Student: The target is dihydromonapterin reductase from Gammaproteobacteria.

Target sequence: MSKTIVITGVGKRLGYELSKALLKDGYQIVGTYRTEYPSLADLKELGAELYPVDFYQQTQVDDFISQLSNKYNVIRAIVHNASDWSADDSAHHNAAEIMQRMMTVHASVPYQMNLALQDKLRASGHADVIHISDYVAEKGSKKHIAYAASKAAMNNMTLSFASLLAPEIKVNTISPALLKFNPHDGEAYKEKAMAKALLPREAGFDEVIEGVKMLLDSRFMTGRNLQFDGGRHLR

Starting minibinder: HSSSSDEDDEELRAILEEALQFLREQGLGDEDVAELAEGLAAVIANLESSGASEDEIVDDIVDAMEWANRHDNPEEILEFVAKYQ

The two are predicted to dock like this:
Amino acid sequence: MSKTIVITGVGKRLGYELSKALLKDGYQIVGTYRTEYPSLADLKELGAELYPVDFYQQTQVDDFISQLSNKYNVIRAIVHNASDWSADDSAHHNAAEIMQRMMTVHASVPYQMNLALQDKLRASGHADVIHISDYVAEKGSKKHIAYAASKAAMNNMTLSFASLLAPEIKVNTISPALLKFNPHDGEAYKEKAMAKALLPREAGFDEVIEGVKMLLDSRFMTGRNLQFDGGRHLR
Amino acid sequence: HSSSSDEDDEELRAILEEALQFLREQGLGDEDVAELAEGLAAVIANLESSGASEDEIVDDIVDAMEWANRHDNPEEILEFVAKYQ
């Protein structure tokens, strides 16, 4: 039987590339998306089971968890990759709403899923929870305080869930910075963006994907944060 | 040092034009793109009156483009234009 990995936010970027890589490795992928992208058809063709879930609507979160619980007796891993962002001066939301939204997506939903699905993970005998965070959680941000705080909450949950869910379930964080430019990004922008890191280069998604695979294979890593940020936290 | 406003202006203009190209690739219509191009020209024309240094404006647009890239969402670039018009 194929081992089932749940990945949130599979429509683009890291979530899409990770899902594709793990499907090619023979995992069964259960993915969530909020926005329809052409990439979702590719994942479906590879055998992914895809669920539209808006994390800001609690009834949709409840229904998704219930569907997973009813359909899957064993879950090999959960990768919490779904993310949103907001600047603190957003034109669309006030300060209370911004904080509530960032905490919902990055803390509340992962917390609920980890608790509700822990027995499915434990049934694997060797399972993983991986929180996809952000290097700014350790560095801070002047313009994205609520976002950074919510990612720091996610990082703390890694420690708490690692303690709670051991020994069958390992819990770790991956904290990236900018991994990949758009295909047509200009050189002036790219030079400035790369200069923010001590290792000034485009990292790509592959190094992080290999990080995920290393965590899945590991028997001795839990409660850790793998920072793929080129040293941006020290700049 | 040898930093000049002409060289800094050229860098800022290049980055702002790249931001505009990103917005076109996100599917903004020609009218929206033209309005934003006028907004970007106003940013350059009003540098001293904005109350922000050119380095600060460059940092802000690079951050906006990075966030837009990471989230495939142009909103932070649009907010940058609104802030500095």

All structures and binding outcomes here come from computed models of the complex, not from measurements.

Would H71F hurt how this binder sticks to the target?

Tutor: No, it is predicted to help. In the binder's helix 3, H71 rests against target W85 and makes a backbone hydrogen bond with target K12. Phenylalanine keeps both and also reaches target S83 and D84, so a larger, less polar ring seems to fit better. This design becomes the template, the best so far, on which the next mutation is made.

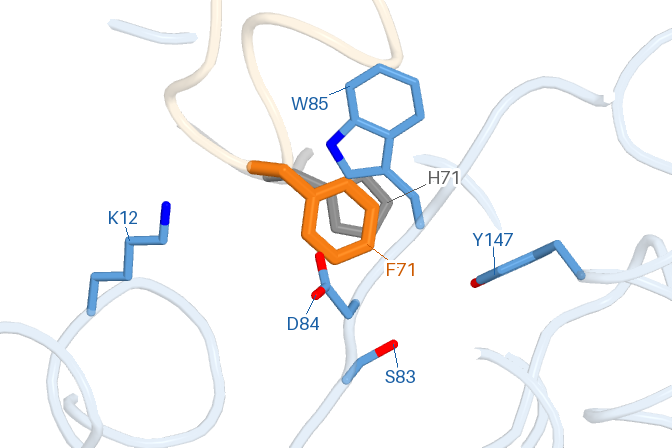
H71F beside target K12, S83, D84, W85 and Y147, with the old side chain gray, the new one orange and target residues blue. Dashes in these pictures mark polar contacts in a single prediction; a bond that most other predictions lack is treated as absent in the text.

Student: Tell me whether D60E+F71V raises predicted binding.

Tutor: It doesn't; predicted binding drops sharply. In the template, D60 forms a salt bridge with target K143, and F71 lies against target W85. The mutant cannot be placed reliably, so its contacts are unknown. Losing the ring may matter, but this step cannot separate the mutations. Neither is kept.

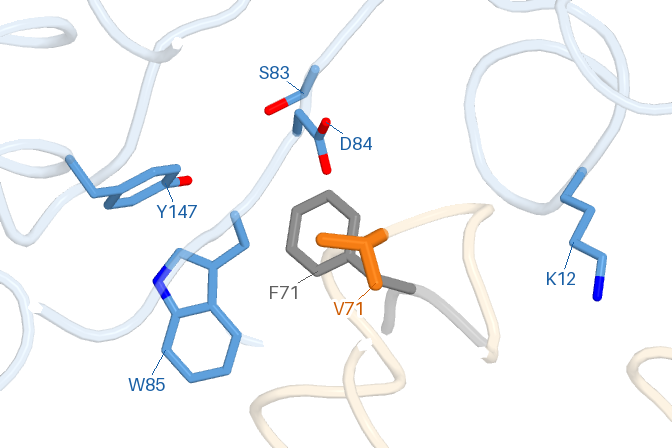
F71V with target K12, S83, D84, W85 and Y147.

Student: Would I15R be a step backward?

Tutor: Yes, modelled binding is far worse. I15 in helix 1 touches target A188, and with arginine no dependable binding arrangement emerges. A long, charged side chain probably suits that small nonpolar contact poorly. The template stays.

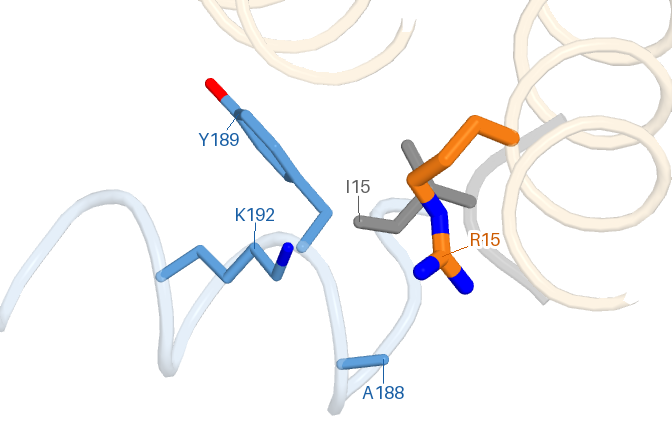
I15R with target A188, Y189 and K192.

Student: After the N69T mutation, is binding expected to go down?

Tutor: No, it is expected to go up a great deal. N69 in helix 3 hydrogen-bonds to target N182 and D185. Threonine keeps the latter bond, adds one to target Y189 and nestles against target F181. Binder M65 and E66 also gain backbone hydrogen bonds with that tyrosine, although binder D63 loses its salt bridge to target K196. The compact, hydroxyl-bearing side chain may seat the helix better. N69T joins the template.

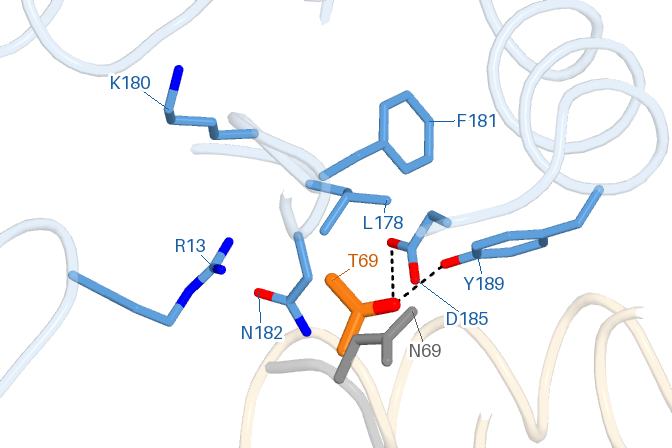
N69T amid target F181, N182, D185 and Y189.

Student: Would E11L weaken the binder's hold?

Tutor: No, the prediction shows no real effect. E11 in helix 1 forms a salt bridge with target K192, while leucine simply leans on that lysine. The charge pair appears dispensable, and the template is unchanged.

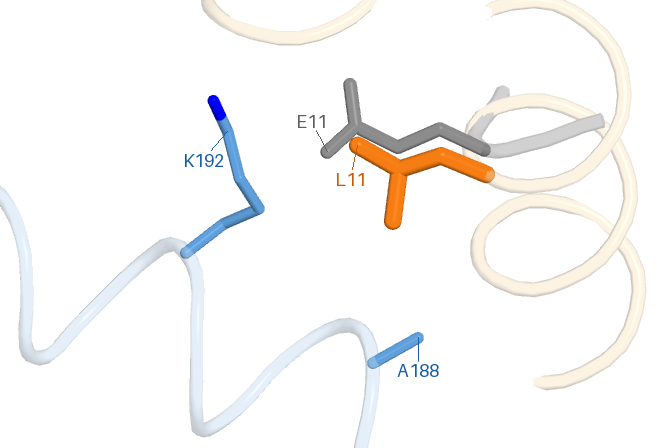
E11L with target A188 and K192.

Student: Does I15V raise binding?

Tutor: It doesn't; computed binding is flat. The shorter valine still meets target A188, which may be all this position needs, though binder E66 loses its backbone hydrogen bond with target Y189. The template keeps I15.

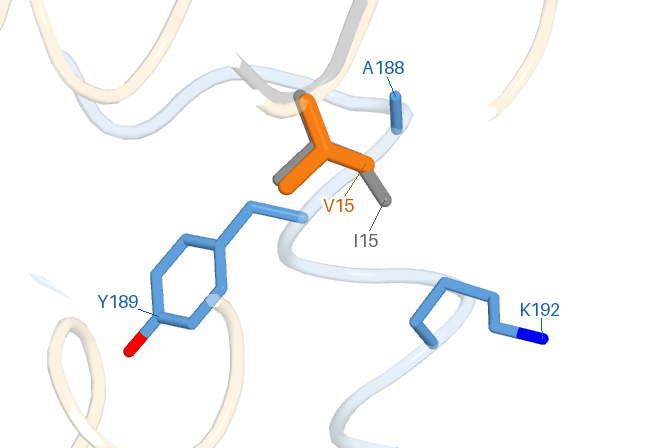
I15V with target A188, Y189 and K192.

Student: Would E76K set the binder back?

Tutor: Yes, predicted binding worsens greatly. E76 in helix 4 hydrogen-bonds to target W85 and H144. Lysine touches both but bonds only to the histidine, and binder D63 loses its salt bridge with target K143. A positive charge near that target lysine may unsettle the patch. The mutation is dropped.

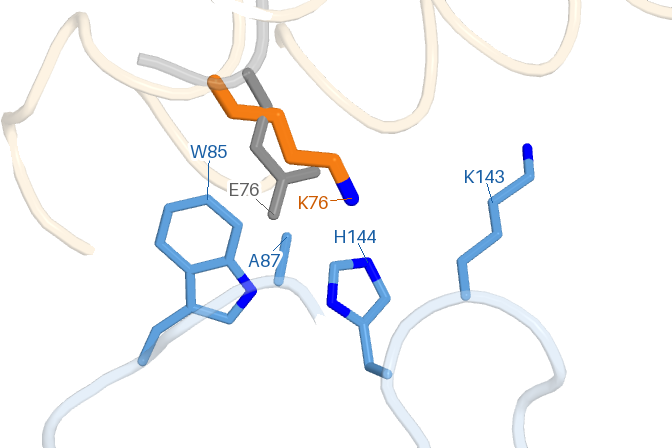
E76K with target W85, A87, K143 and H144.

Student: With A14L+T69L, does binding go down?

Tutor: Yes, steeply, in the model. Binder position 14 in helix 1 only grazes target A188 either way. L69 lies against target D185 and Y189 and makes a backbone hydrogen bond with target N182, but threonine's hydrogen bonds are gone, as are those from binder M65 and E66 to the tyrosine. The missing hydroxyl is a plausible cause, though it isn't isolated. Neither mutation is kept.

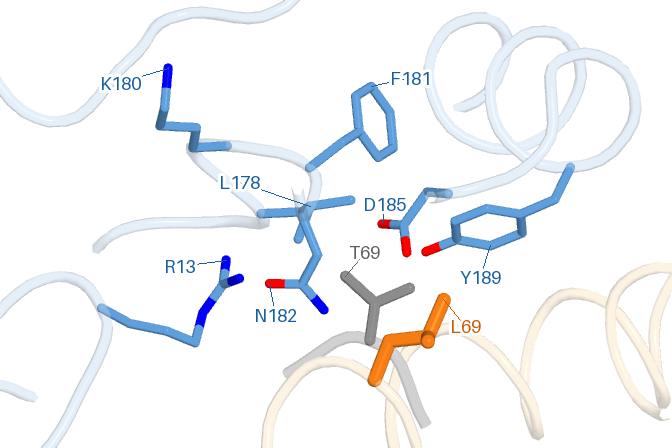
T69L amid target F181, N182, D185 and Y189.

Student: Would R70K+N73K hurt binding?

Tutor: Yes, it's predicted to hurt. In helix 3, K70 preserves arginine's salt bridge to target D134 and hydrogen bond to target Y147, but loses contact with target L178. In the following loop, K73 gives up asparagine's contact with target W85 and pairs with target D84, close to the target's positive R34. Lost packing or repulsion could be responsible. The template stands.

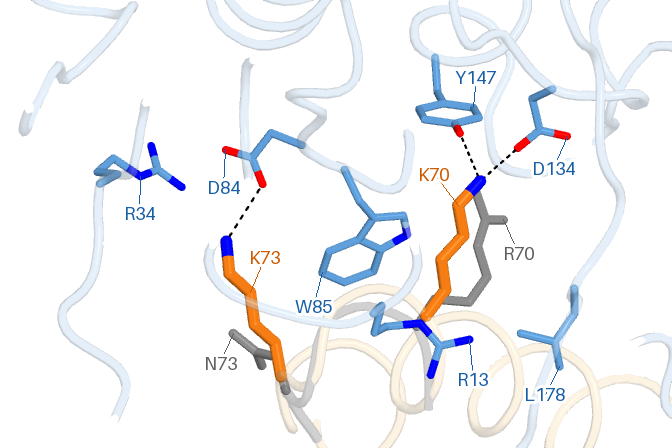
R70K+N73K with target R34, D84, W85, D134, Y147 and L178.

Student: Say whether V58Q+D60Y improves binding.

Tutor: It doesn't; the predicted result is far worse. In the template's helix 3, V58 sits against target K192 and D60 pairs with target K143. The mutant has no trustworthy placement, so blaming either the added polarity or the lost charge is guesswork. Both mutations are discarded.

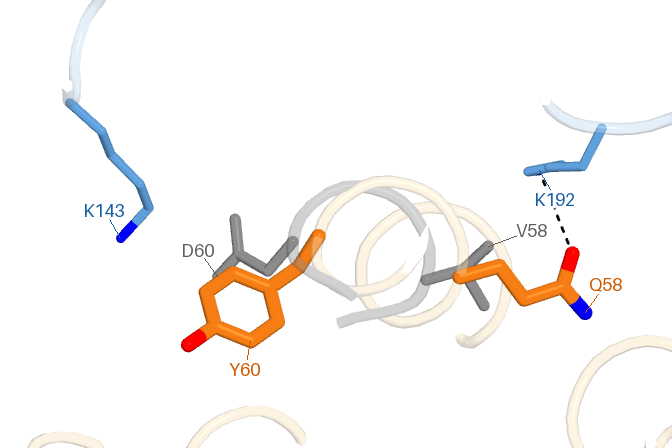
V58Q+D60Y with target K143 and K192.

Student: Is E18Y a step backward?

Tutor: Yes, modelled binding worsens. E18 in helix 1 hydrogen-bonds to the backbone of target E187, A188 and Y189, where a helix begins. Exposed backbone NH groups at such sites generally welcome a carboxylate. Tyrosine bonds to target D185 instead, apparently a poor trade, so E18 stays.

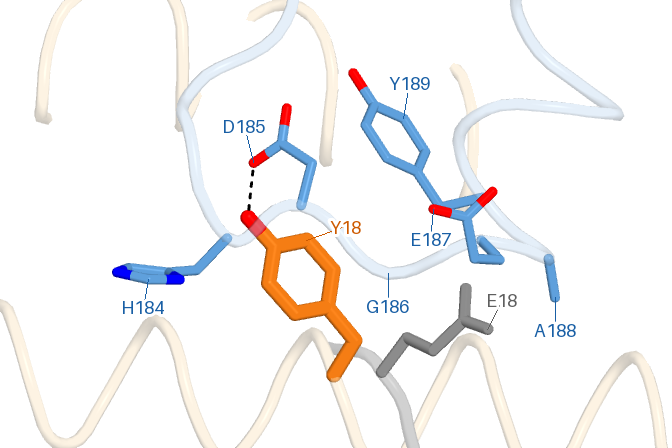
E18Y beside the target stretch from H184 to Y189.

Student: After M65D+E66W+W67I+F71N, does binding fall?

Tutor: Yes, it is predicted to fall a long way. In the template, M65 meets target Y189, E66 forms salt bridges with target K196 and R232, and W67 and F71 both touch target W85. Rewriting so much of helix 3 leaves no reliable docked structure, and no single mutation can be blamed. None is kept.

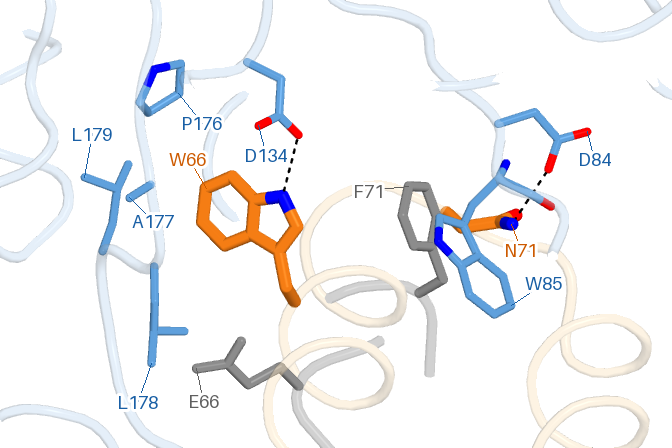
E66W+F71N with target D84, W85, D134 and P176 through L179.

Student: Would M65V harm the interaction?

Tutor: Yes, severely, according to the prediction. Valine still touches target Y189 but loses the backbone hydrogen bond with it, and binder E18 loses its bonds to target E187 and A188. A short, branched side chain may shift how helices 1 and 3 meet this patch. M65 stays.

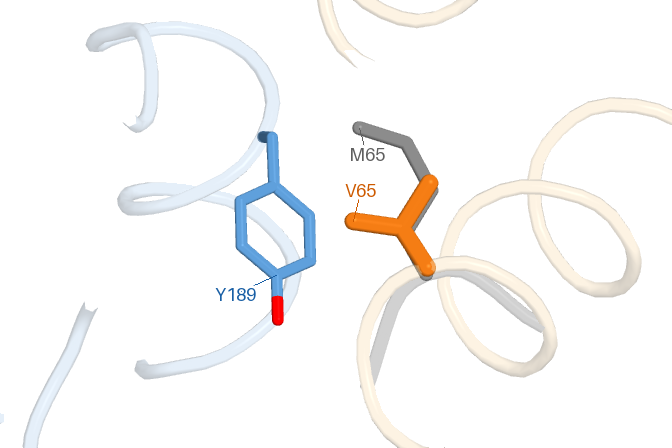
M65V beside target Y189.

Student: Does D60I strengthen binding?

Tutor: It doesn't; computed binding is much weaker. Aspartate's salt bridge to target K143 disappears, and isoleucine finds no lasting partner. Binder D63 also loses its bridge to that lysine, and binder W67 its hydrogen bond to target H144. This single mutation suggests that D60 helps anchor the region, and the template retains it.

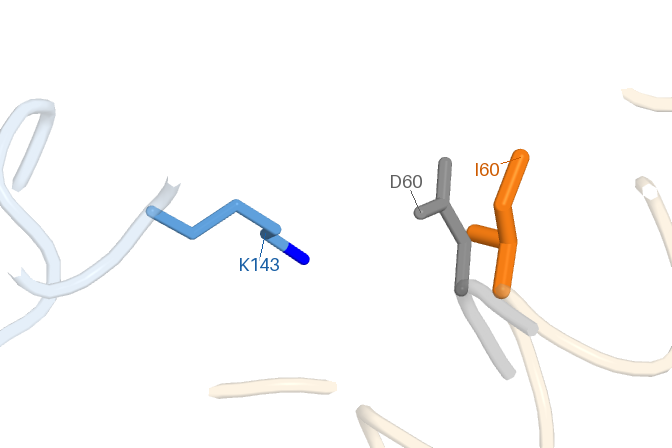
D60I beside target K143.

Student: Would E11L+L36V+D63E+E76P be a step backward?

Tutor: No, a predicted step forward. L11 gives up the salt bridge to target K192 and only brushes it, while position 36 in helix 2 has no steady contact before or after. E63 keeps the bridge to target K143. P76 loses glutamate's hydrogen bonds but stays against target W85, so those bonds seem unnecessary. Elsewhere, binder F22 gains contact with target D185, and binder F71 with target Y147. The credit cannot be divided, and all four mutations enter the template.

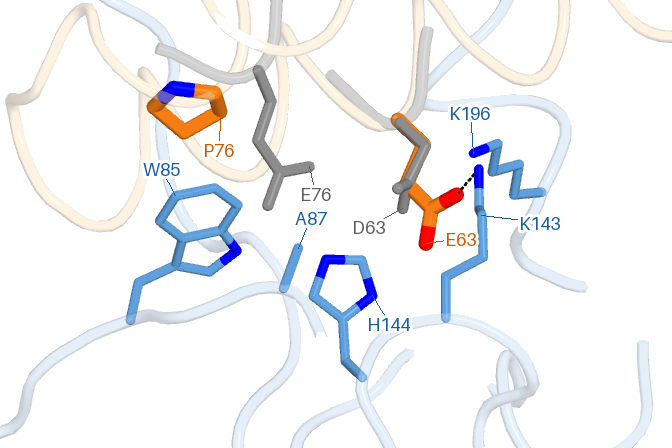
D63E+E76P with target W85, K143, H144 and K196.

Student: After M65L+R70L+D72P+E79L, does binding go down?

Tutor: Yes, modelled binding goes far down. L65 loses the backbone hydrogen bond with target Y189. L70 and the loop's P72 still touch the target but forfeit salt bridges to its D134 and K12, respectively. L79 in helix 4 removes a negative charge near target D89, yet any relief seems outweighed by the lost polar contacts. The set is rejected.

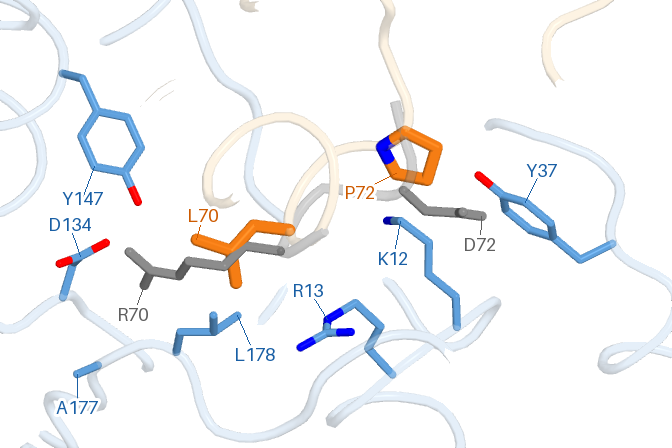
R70L+D72P with target K12, R13, D134, A177 and L178.

Student: Would R70Q hurt how the binder sticks?

Tutor: No, little effect is expected. Arginine's salt bridge to target D134 becomes a hydrogen bond, and its packing against target A177 and L178 gives way to a backbone hydrogen bond with target R13. A neutral polar partner for the aspartate seems sufficient. The template keeps R70.

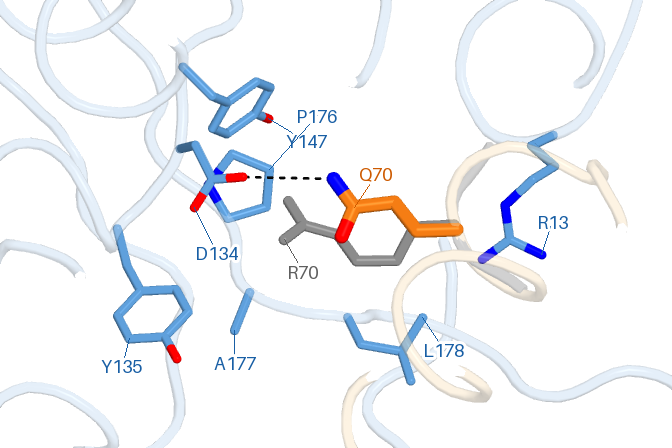
R70Q with target R13, D134, A177 and L178.

Student: Tell me whether A14K+I44V raises binding.

Tutor: It does, in the prediction. K14, like alanine, only skims target A188, and position 44 in helix 2 makes no consistent target contact either way. Binder D55 gains a salt bridge with target K192, while binder E75 loses contact with target W85. The mutated residues' own contacts don't explain the gain. Both are carried forward.

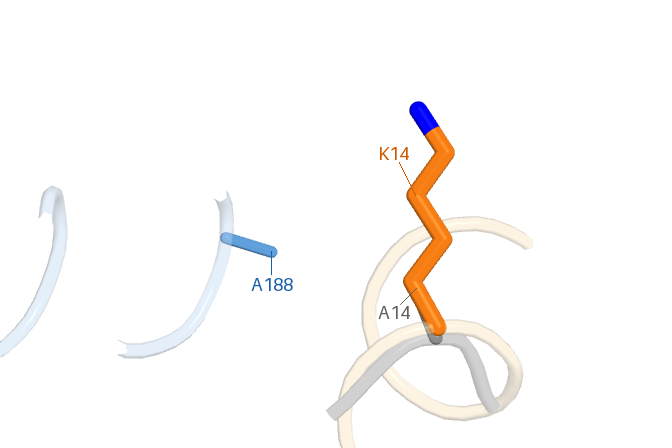
A14K beside target A188.

Student: Which design comes out best overall?

Tutor: The one carrying E11L+A14K+L36V+I44V+D63E+N69T+H71F+E76P. It is predicted to bind far better than the start, with a confidently modelled interface.

Final sequence: HSSSSDEDDELLRKILEEALQFLREQGLGDEDVAEVAEGLAAVVANLESSGASEDEIVDDIVEAMEWATRFDNPEPILEFVAKYQ

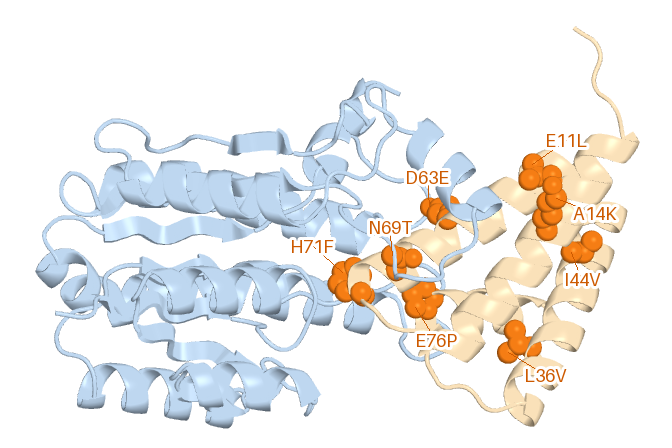
The final complex, with the target pale blue, the binder pale orange and side chains that differ from the start as orange spheres.

Student: What does this target want from a binder?

Tutor: The predictions favor an interface carried by helix 3. The clearest gains are threonine at binder position 69, hydrogen-bonding to target Y189, and phenylalanine at 71, against target S83, D84 and W85. They also favor methionine at 65, aspartate at 60 facing target K143, and arginine or glutamine at 70 facing target D134. Binder E66 pairs with target K196 and R232, and binder W67 lies among target W85, H144 and Y147, though neither is tested alone.

On helix 1, they favor glutamate at 18 for the target's exposed backbone, and isoleucine or valine at 15 against target A188. They argue against arginine at 15, tyrosine at 18, isoleucine at 60, valine at 65 and lysine at 76, and against trading several salt bridges for nonpolar contacts at once.